A tryptophan, with its broad, flat indole ring, sits in a loop of our target, a DUF4174 domain-containing protein from Phaeodactylibacter. Against this protein we follow a 78-residue minibinder. All structures here are computed, and whether a swap raises or lowers binding is a prediction that no measurement has checked.

Target sequence: MKKFVWFVGSLLFAHLGSAQPLQEHLWQHRVVLLLAPDAEEAALKQQLNLWTATPEEVTDRDLVLYQLFQHSGTGPGGTPLQPEVLRLLTNRYGPVPEQGLKFVLIGKDGTVKTEQEAVVPMQELFGRIDRMPMRRSEMRRSKN

Starting binder: EELPQFSTGKGDNFPPPELEEPVKDYMKQRKQLKEQLEKAEEQGEEGAEEAERVKQQLQQLYSNNYQARANYLRQKAQ

Backbone model:
Amino acid sequence: MKKFVWFVGSLLFAHLGSAQPLQEHLWQHRVVLLLAPDAEEAALKQQLNLWTATPEEVTDRDLVLYQLFQHSGTGPGGTPLQPEVLRLLTNRYGPVPEQGLKFVLIGKDGTVKTEQEAVVPMQELFGRIDRMPMRRSEMRRSKN
Amino acid sequence: EELPQFSTGKGDNFPPPELEEPVKDYMKQRKQLKEQLEKAEEQGEEGAEEAERVKQQLQQLYSNNYQARANYLRQKAQ
Repeated sequence: MKKFVWFVGSLLFAHLGSAQPLQEHLWQHRVVLLLAPDAEEAALKQQLNLWTATPEEVTDRDLVLYQLFQHSGTGPGGTPLQPEVLRLLTNRYGPVPEQGLKFVLIGKDGTVKTEQEAVVPMQELFGRIDRMPMRRSEMRRSKN
Repeated sequence: EELPQFSTGKGDNFPPPELEEPVKDYMKQRKQLKEQLEKAEEQGEEGAEEAERVKQQLQQLYSNNYQARANYLRQKAQ
């Protein structure tokens, strides 16, 4: 009986929750979505190398990373995405390109701020973020 | 951490006045649940049931906060 009740509850939550991708990041994080055909795409690898070389700057701006491919994807920390979450994200921010990279930045207010079909230099990304109202307020309150 | 006060500007902006208190409450509740989740996960298998319960509470909290923004935007579109 307890298993049956939990199973029914999980089904209802899954349907409602899957309509609202990225909801956990609202007012908390800035989200970067990298869309590419697969993990071997050269532009994606270049972007990932740039990203992993600047971990403190990424963390300081509350940035989180999603990688979206044709049939798979990962979220923050490399966590595999459920297929339904991948579908909703690619429907909203896609399509996944047949070649190259699509870079999407979503602000803490949930709105797309940048959408480019190219590798984005991290200093350019950081400069854009640092001019945003919430970021300016965060920097004034920082101990830095 | 205090929420930024709502100010002028557009784009990556502060919550509008109608959402200021709900977002502040959301941030407090999220912090409490994240701390509870961390403690439960530190207990390994002994904390697994509690961790799952807290994850479900977090998902509901995220959904409520997102819906509050969606309702606000829907009202402004009228």

Each trial makes swaps in the baseline, the best binder so far, and is compared with it.

## Trial 1: positions 4, 12, 13 and 14

The loop swaps p.Pro4Leu, p.Asp12Glu, p.Asn13Gln and p.Phe14Pro are together predicted to be helpful, and they enter the baseline. Glu12 keeps the salt bridge to target Arg30, adds packing against Arg30 and Lys108, and no longer sits near the like-charged Asp109. Gln13 preserves a backbone hydrogen bond to Asp109, Pro14 gives up most of the phenylalanine's packing, and Leu4 makes no lasting contact. The longer acid may fit better, but no swap is isolated.

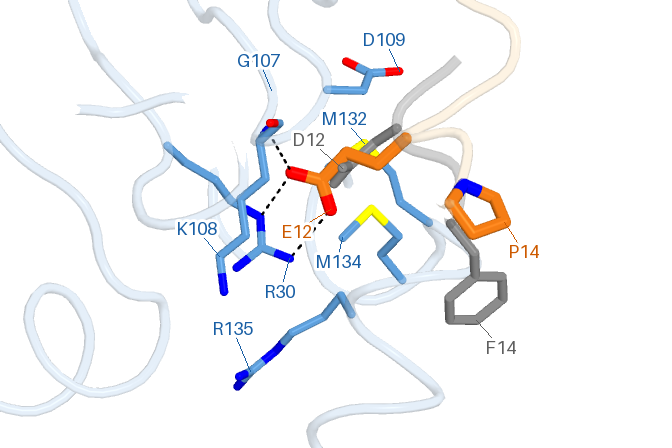
Binder swaps p.Asp12Glu and p.Phe14Pro near target Arg30, Lys108, Asp109 and Met134, with old side chains gray, new ones orange and target residues blue. Each close-up shows one of several predicted models, with close polar atoms joined by dashes; only those that persist from model to model count as bonds in the text.

## Trial 2: positions 27, 65, 66 and 69

With p.Met27Phe in helix 1 and p.Asn65Leu, p.Tyr66Lys and p.Arg69Phe in helix 2, predicted affinity is much lower. No reliable binding pose emerges. The old side chains lay along the target's Gln20 to Gln28 stretch, and binder Tyr66 and Arg69 made hydrogen bonds to Gln20 and the Asp109 backbone. Any of these losses could matter.

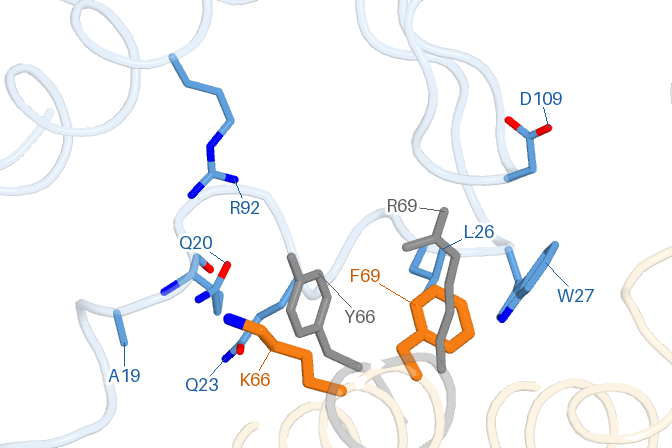
The swaps p.Arg69Phe and p.Tyr66Lys, overlaid on the earlier pose, near target Gln20, Leu26, Trp27 and Asp109.

## Trial 3: position 69

On its own, p.Arg69Tyr in helix 2 is predicted to be helpful and is carried forward. Like the arginine, the tyrosine rests against target Leu26 and Trp27 and hydrogen-bonds to the Asp109 backbone. Since the partners are unchanged, we can only infer a reason: a rigid ring may cover this greasy patch better while still offering a donor.

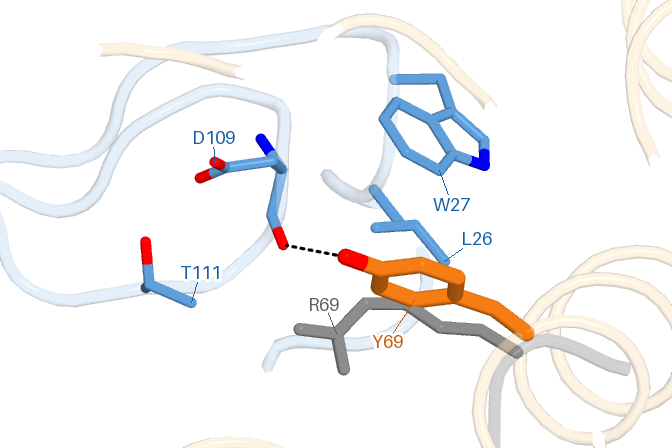
The swap p.Arg69Tyr beside target Leu26, Trp27 and Asp109.

## Trial 4: position 2

The loop swap p.Glu2Trp is predicted to be harmless, with no gain, so the baseline stands. The glutamate had no stable partner, while the tryptophan lies against target Arg92. Indole rings pair well with arginine, but here the added contact brings no evident benefit.

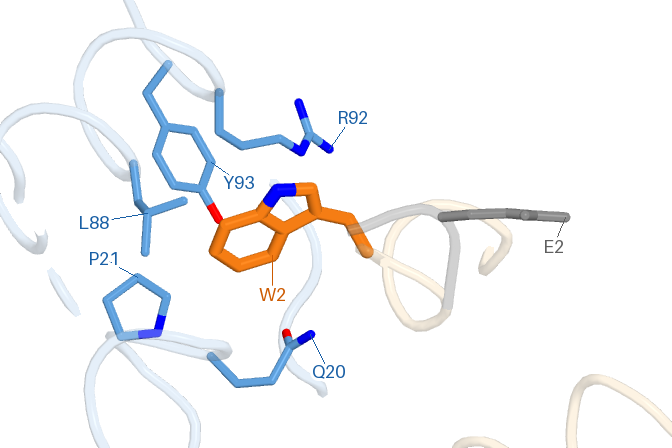
The swap p.Glu2Trp near target Gln20, Pro21, Arg92 and Tyr93.

## Trial 5: positions 1, 15, 23 and 63

Combining p.Glu1Tyr and p.Pro15Met in the loop with p.Val23Ile and p.Ser63Leu in the helices is predicted to be very harmful. Binder position 1 loses its packing and backbone hydrogen bond with target Arg92. Met15 and Ile23 still reach Trp27, and Leu63 gains a backbone hydrogen bond to Gln23. However, binder Glu12 slips off Lys108 and Pro14 off Met134, suggesting a disturbed loop.

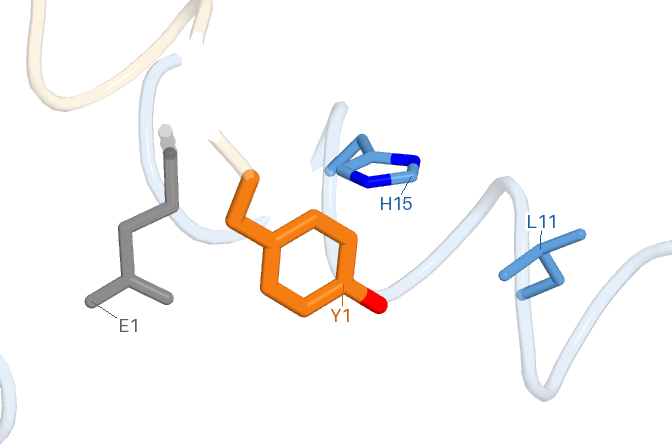
The swap p.Glu1Tyr, with the old binder overlaid on the new pose, near target Leu11 and His15.

## Trial 6: positions 5, 12, 56 and 65

Predicted affinity is far lower with p.Gln5Ile and p.Glu12Asp in the loop plus p.Gln56Ala and p.Asn65Arg in helix 2. Asp12 keeps the salt bridge to target Arg30 but loses the packing against it and the hydrogen bond to the Lys108 backbone. Ala56 cannot hydrogen-bond to Ser10, Ile5 loses a faint touch on Arg92, and Arg65 stays marginal. The shorter acid is one suspect among several.

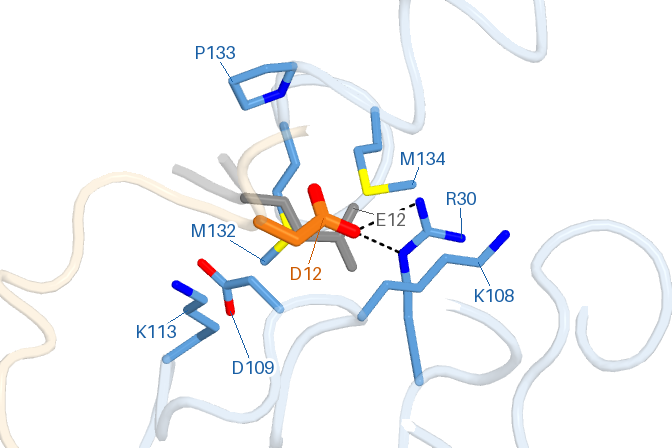
The swap p.Glu12Asp among target Arg30, Lys108, Met132 and Met134.

## Trial 7: positions 1, 12, 14 and 30

The loop swaps p.Glu1His, p.Glu12Asp and p.Pro14Asp, with p.Arg30Gln in helix 1, are predicted to be strongly harmful. His1 lets go of target Arg92, while binder Asp14 and Gln30 keep their predecessors' partners, Met134 and Gln28. Asp12 retains its salt bridge but sits near target Asp109, so repulsion may contribute.

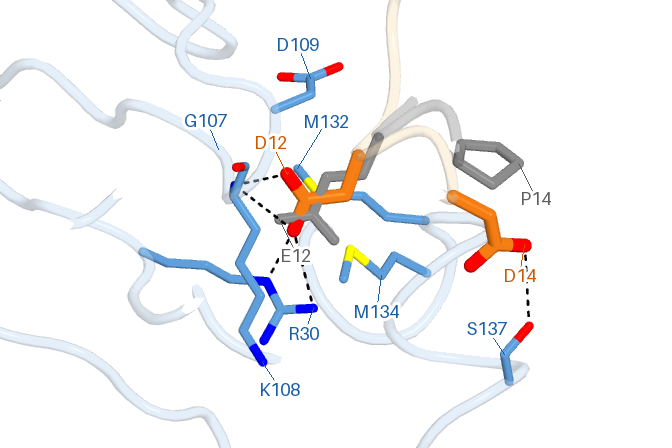
The swaps p.Glu12Asp and p.Pro14Asp near target Arg30, Asp109 and Met134.

## Trial 8: position 59

In helix 2, p.Gln59Glu leaves predicted affinity about the same and is not kept. Both side chains only graze target Gln23. A similarly sized residue at the rim of an interface can often take on a charge at little cost.

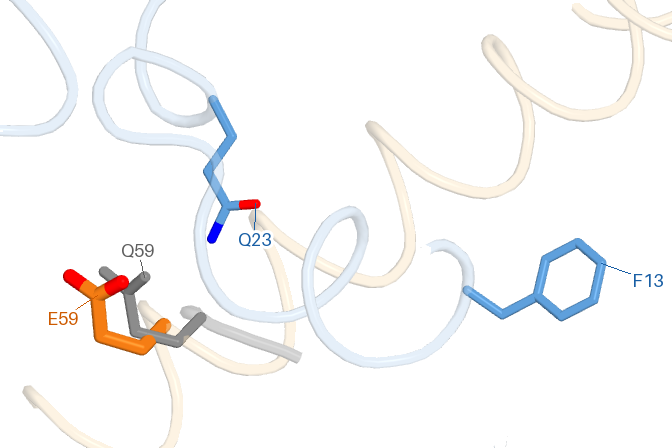
The swap p.Gln59Glu near target Phe13 and Gln23.

## Trial 9: position 12

The single loop swap p.Glu12Ala is predicted to be very harmful. The model cannot place the binder with confidence. Glutamate paired with target Arg30, hydrogen-bonded to the Lys108 backbone and nestled among Gly107, Met132 and Met134. A methyl group has neither the charge nor the reach for this, and with nothing else changed, we can infer that Glu12 is an anchor.

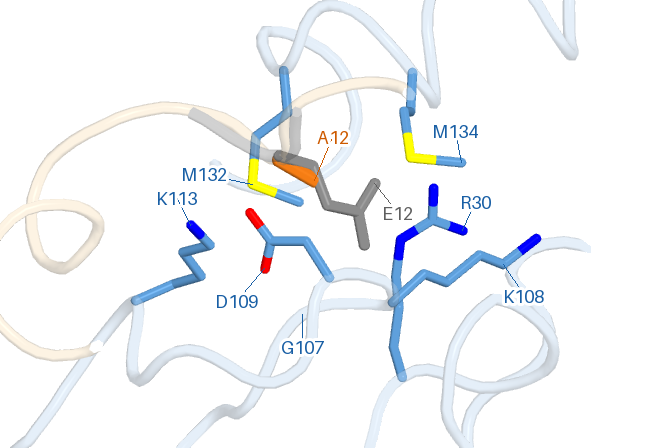
The swap p.Glu12Ala, overlaid on the earlier pose, near target Arg30, Lys108 and Met134.

## Trial 10: positions 1, 12, 14 and 62

Together, p.Glu1Ala, p.Glu12Tyr and p.Pro14Val in the loop and p.Tyr62Ser in helix 2 give much lower predicted affinity. The binder moves: Tyr12 leaves the pocket by target Arg30 and merely brushes Trp27, while Ala1 and Val14 have no lasting partners. Ser62 keeps target Gln23 but loses Glu24, and binder Gln13 loses its bond to Asp109. A bulky, neutral ring probably cannot replace the anchoring acid, though other swaps may share the blame.

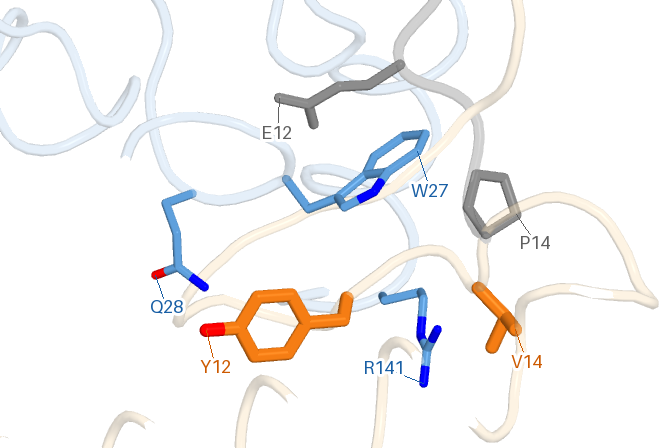
The swaps p.Glu12Tyr and p.Pro14Val, with the old binder overlaid on the new pose, near target Trp27, Gln28 and Arg141.

## Trial 11: positions 4, 12, 13 and 66

The set p.Leu4Ile, p.Glu12Arg and p.Gln13Thr in the loop, with p.Tyr66Phe in helix 2, is predicted to be severely harmful. No dependable pose is found. In the old arrangement, binder Arg12 would face target Arg30, turning attraction into repulsion, and Phe66 would lack the hydroxyl for bonding to Gln20. Charge reversal is the likeliest cause, but is not tested alone.

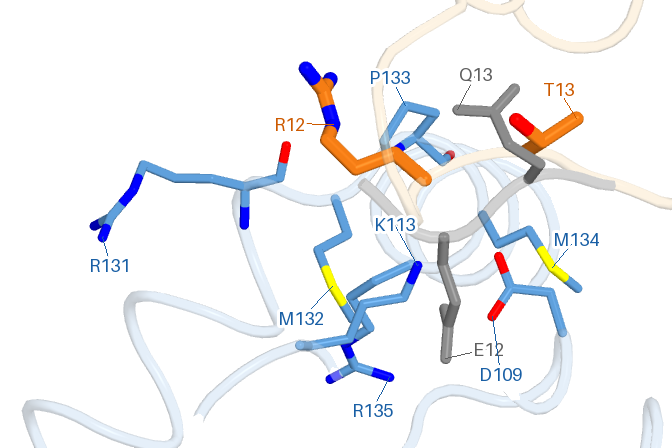
The swaps p.Glu12Arg and p.Gln13Thr, overlaid on the earlier pose, near target Asp109, Met132 and Met134.

## Trial 12: positions 15 and 23

With p.Pro15Leu in the loop and p.Val23Met in helix 1, predicted affinity is far lower. Both new residues still touch target Trp27, but the binder shifts: its Pro14 leaves Met134, its Met27 leaves Trp27, and its Tyr66 stops packing against Gln20. As in trial 5, larger side chains may crowd the tryptophan, or losing proline may loosen the loop.

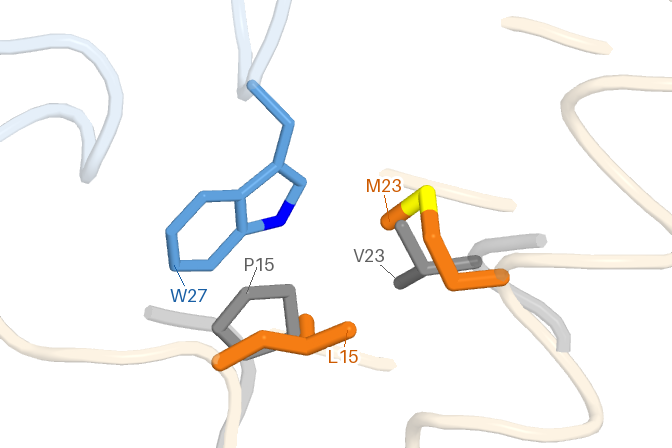
The swaps p.Pro15Leu and p.Val23Met around target Trp27.

## Trial 13: positions 4 and 56

The pair p.Leu4Val in the loop and p.Gln56Leu in helix 2 is predicted to be harmless, and the baseline is unchanged. The pose moves, with Val4 meeting target Val112 whereas Leu4, in the current baseline, meets Arg92. Leu56 gives up the hydrogen bond to target Ser10, which suggests that this bond is dispensable.

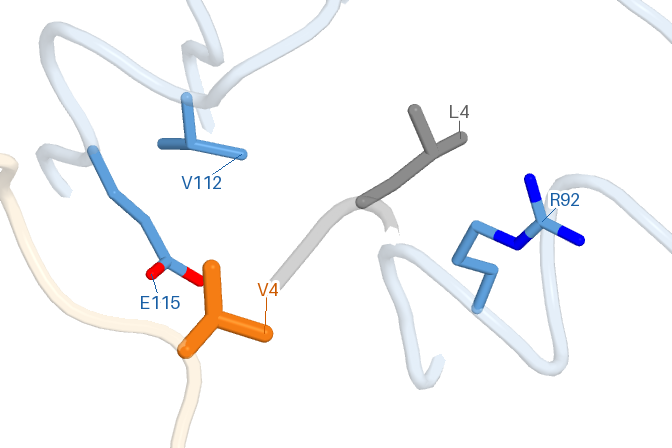
The swap p.Leu4Val, with the old binder overlaid on the new pose, near target Arg92, Val112 and Glu115.

## Trial 14: positions 1, 4, 62 and 69

Making p.Glu1Lys and p.Leu4Pro in the loop with p.Tyr62Asn and p.Tyr69Ile in helix 2 is predicted to be very harmful. The complex has no trustworthy pose. Lys1 brings a positive charge where glutamate met target Arg92, and the helix loses the rings that covered Gln23, Glu24, Leu26 and Trp27. We cannot separate these effects.

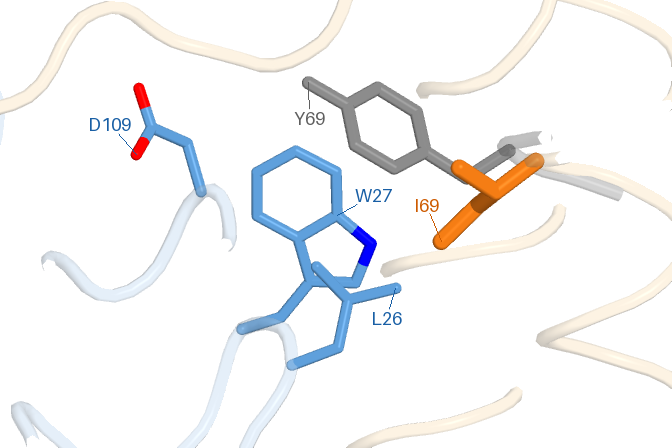
The swap p.Tyr69Ile, overlaid on the earlier pose, near target Leu26, Trp27 and Asp109.

## Trial 15: position 26

Predicted affinity is much lower after p.Tyr26Lys in helix 1. The tyrosine leaned against target Gln28; with lysine, the binder finds no convincing placement. That modest contact hardly explains so large an effect, so the ring may also support the binder's own fold.

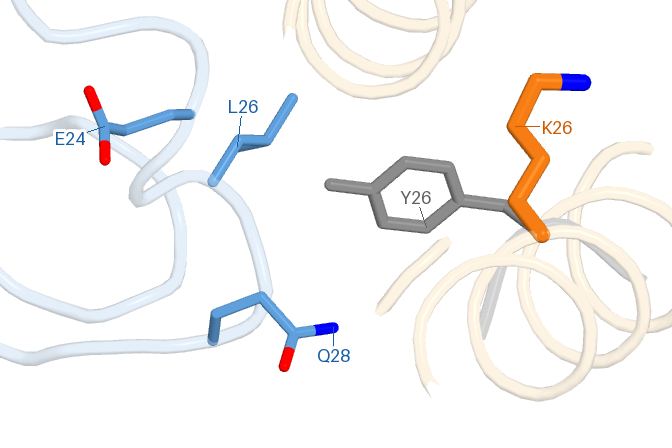
The swap p.Tyr26Lys, overlaid on the earlier pose, near target Glu24, Leu26 and Gln28.

## Trial 16: position 13

The loop swap p.Gln13Val is predicted to be harmful. Valine keeps the backbone hydrogen bond to target Asp109 and even adds packing against it, so lost contacts are not the explanation. A branched, nonpolar side chain may restrict the loop or make a poor neighbour for a carboxylate.

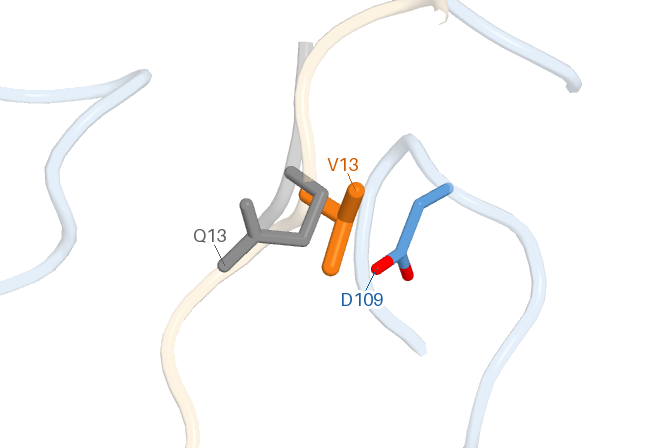
The swap p.Gln13Val beside target Asp109.

## Trial 17: positions 2 and 4

With the loop swaps p.Glu2Trp and p.Leu4Pro, predicted affinity is higher, and both join the baseline. Trp2 now settles among target Gln20, Pro21, Arg92 and Tyr93. Pro4 gives up leucine's contact with Arg92, while binder Leu3 gains one with Gly110. Since Trp2 alone was neutral in trial 4, the restored proline may steer the ring into place, though p.Leu4Pro is never tested alone.

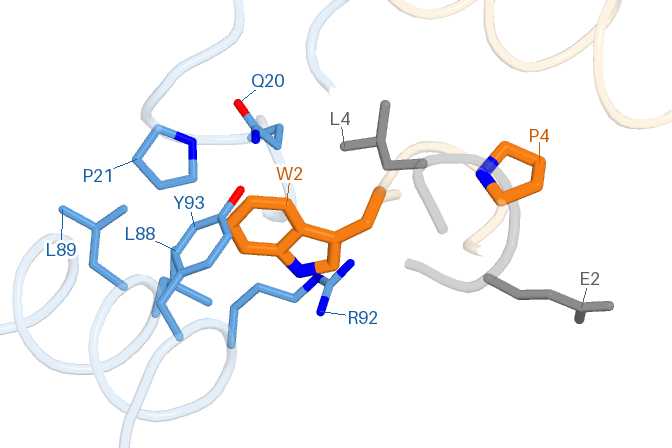
The swaps p.Glu2Trp and p.Leu4Pro, with the old binder overlaid on the new pose, near target Gln20, Pro21, Arg92 and Tyr93.

## Trial 18: positions 9 and 63

The swaps p.Gly9His in the loop and p.Ser63Ala in helix 2 are predicted to be harmless but are not adopted. His9 loses glycine's slight contact with target Val112 and Lys113, and Ala63 skims Gln23 as serine did. Both positions appear peripheral.

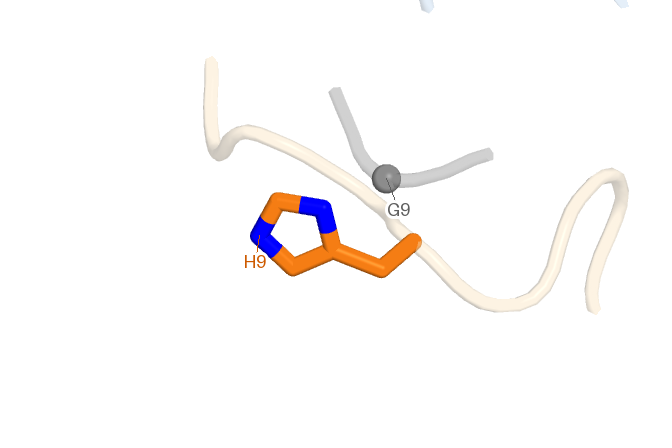
The swap p.Gly9His, with no target residue close enough to be drawn.

The best design is the one from trial 17, with a confidently modelled interface and much higher predicted affinity than the start. It carries p.Glu2Trp, p.Asp12Glu, p.Asn13Gln, p.Phe14Pro and p.Arg69Tyr, and position 4 is back to proline.

Final binder: EWLPQFSTGKGEQPPPPELEEPVKDYMKQRKQLKEQLEKAEEQGEEGAEEAERVKQQLQQLYSNNYQAYANYLRQKAQ

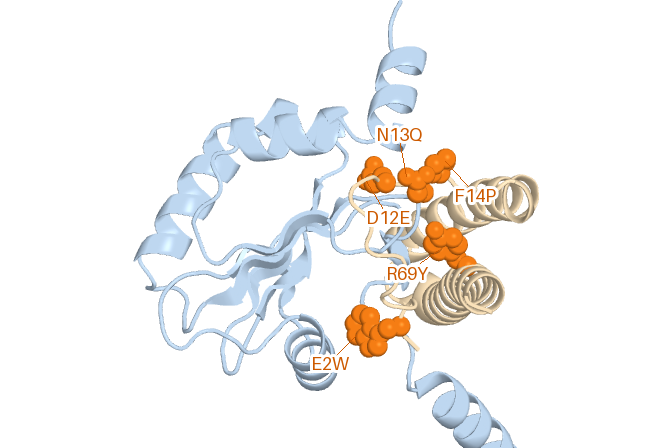
The whole final complex, with the target pale blue, the binder pale orange and side chains that differ from the start as orange spheres.

What does this target want? The predictions favor glutamate at binder position 12, paired with target Arg30 and packed against Met132 and Met134. Beside it, binder Gly11 and Gln13 make backbone hydrogen bonds to Lys113 and Asp109, with glutamine preferred to valine. Around target Trp27 they favor compact Pro15 and Val23, together with Met27 and an aromatic Tyr69. Binder Tyr62 and Tyr66 cover the Gln20 to Leu26 stretch, Tyr26 is worth keeping, and Trp2, accompanied by Pro4, fills the niche by target Arg92 and Tyr93.

The predictions argue against removing the acid at binder position 12 or putting lysine at 26. With less certainty, because these swaps came in groups, they also disfavor shortening or reversing that acid, enlarging positions 15 and 23 together, and replacing the tyrosines of helix 2.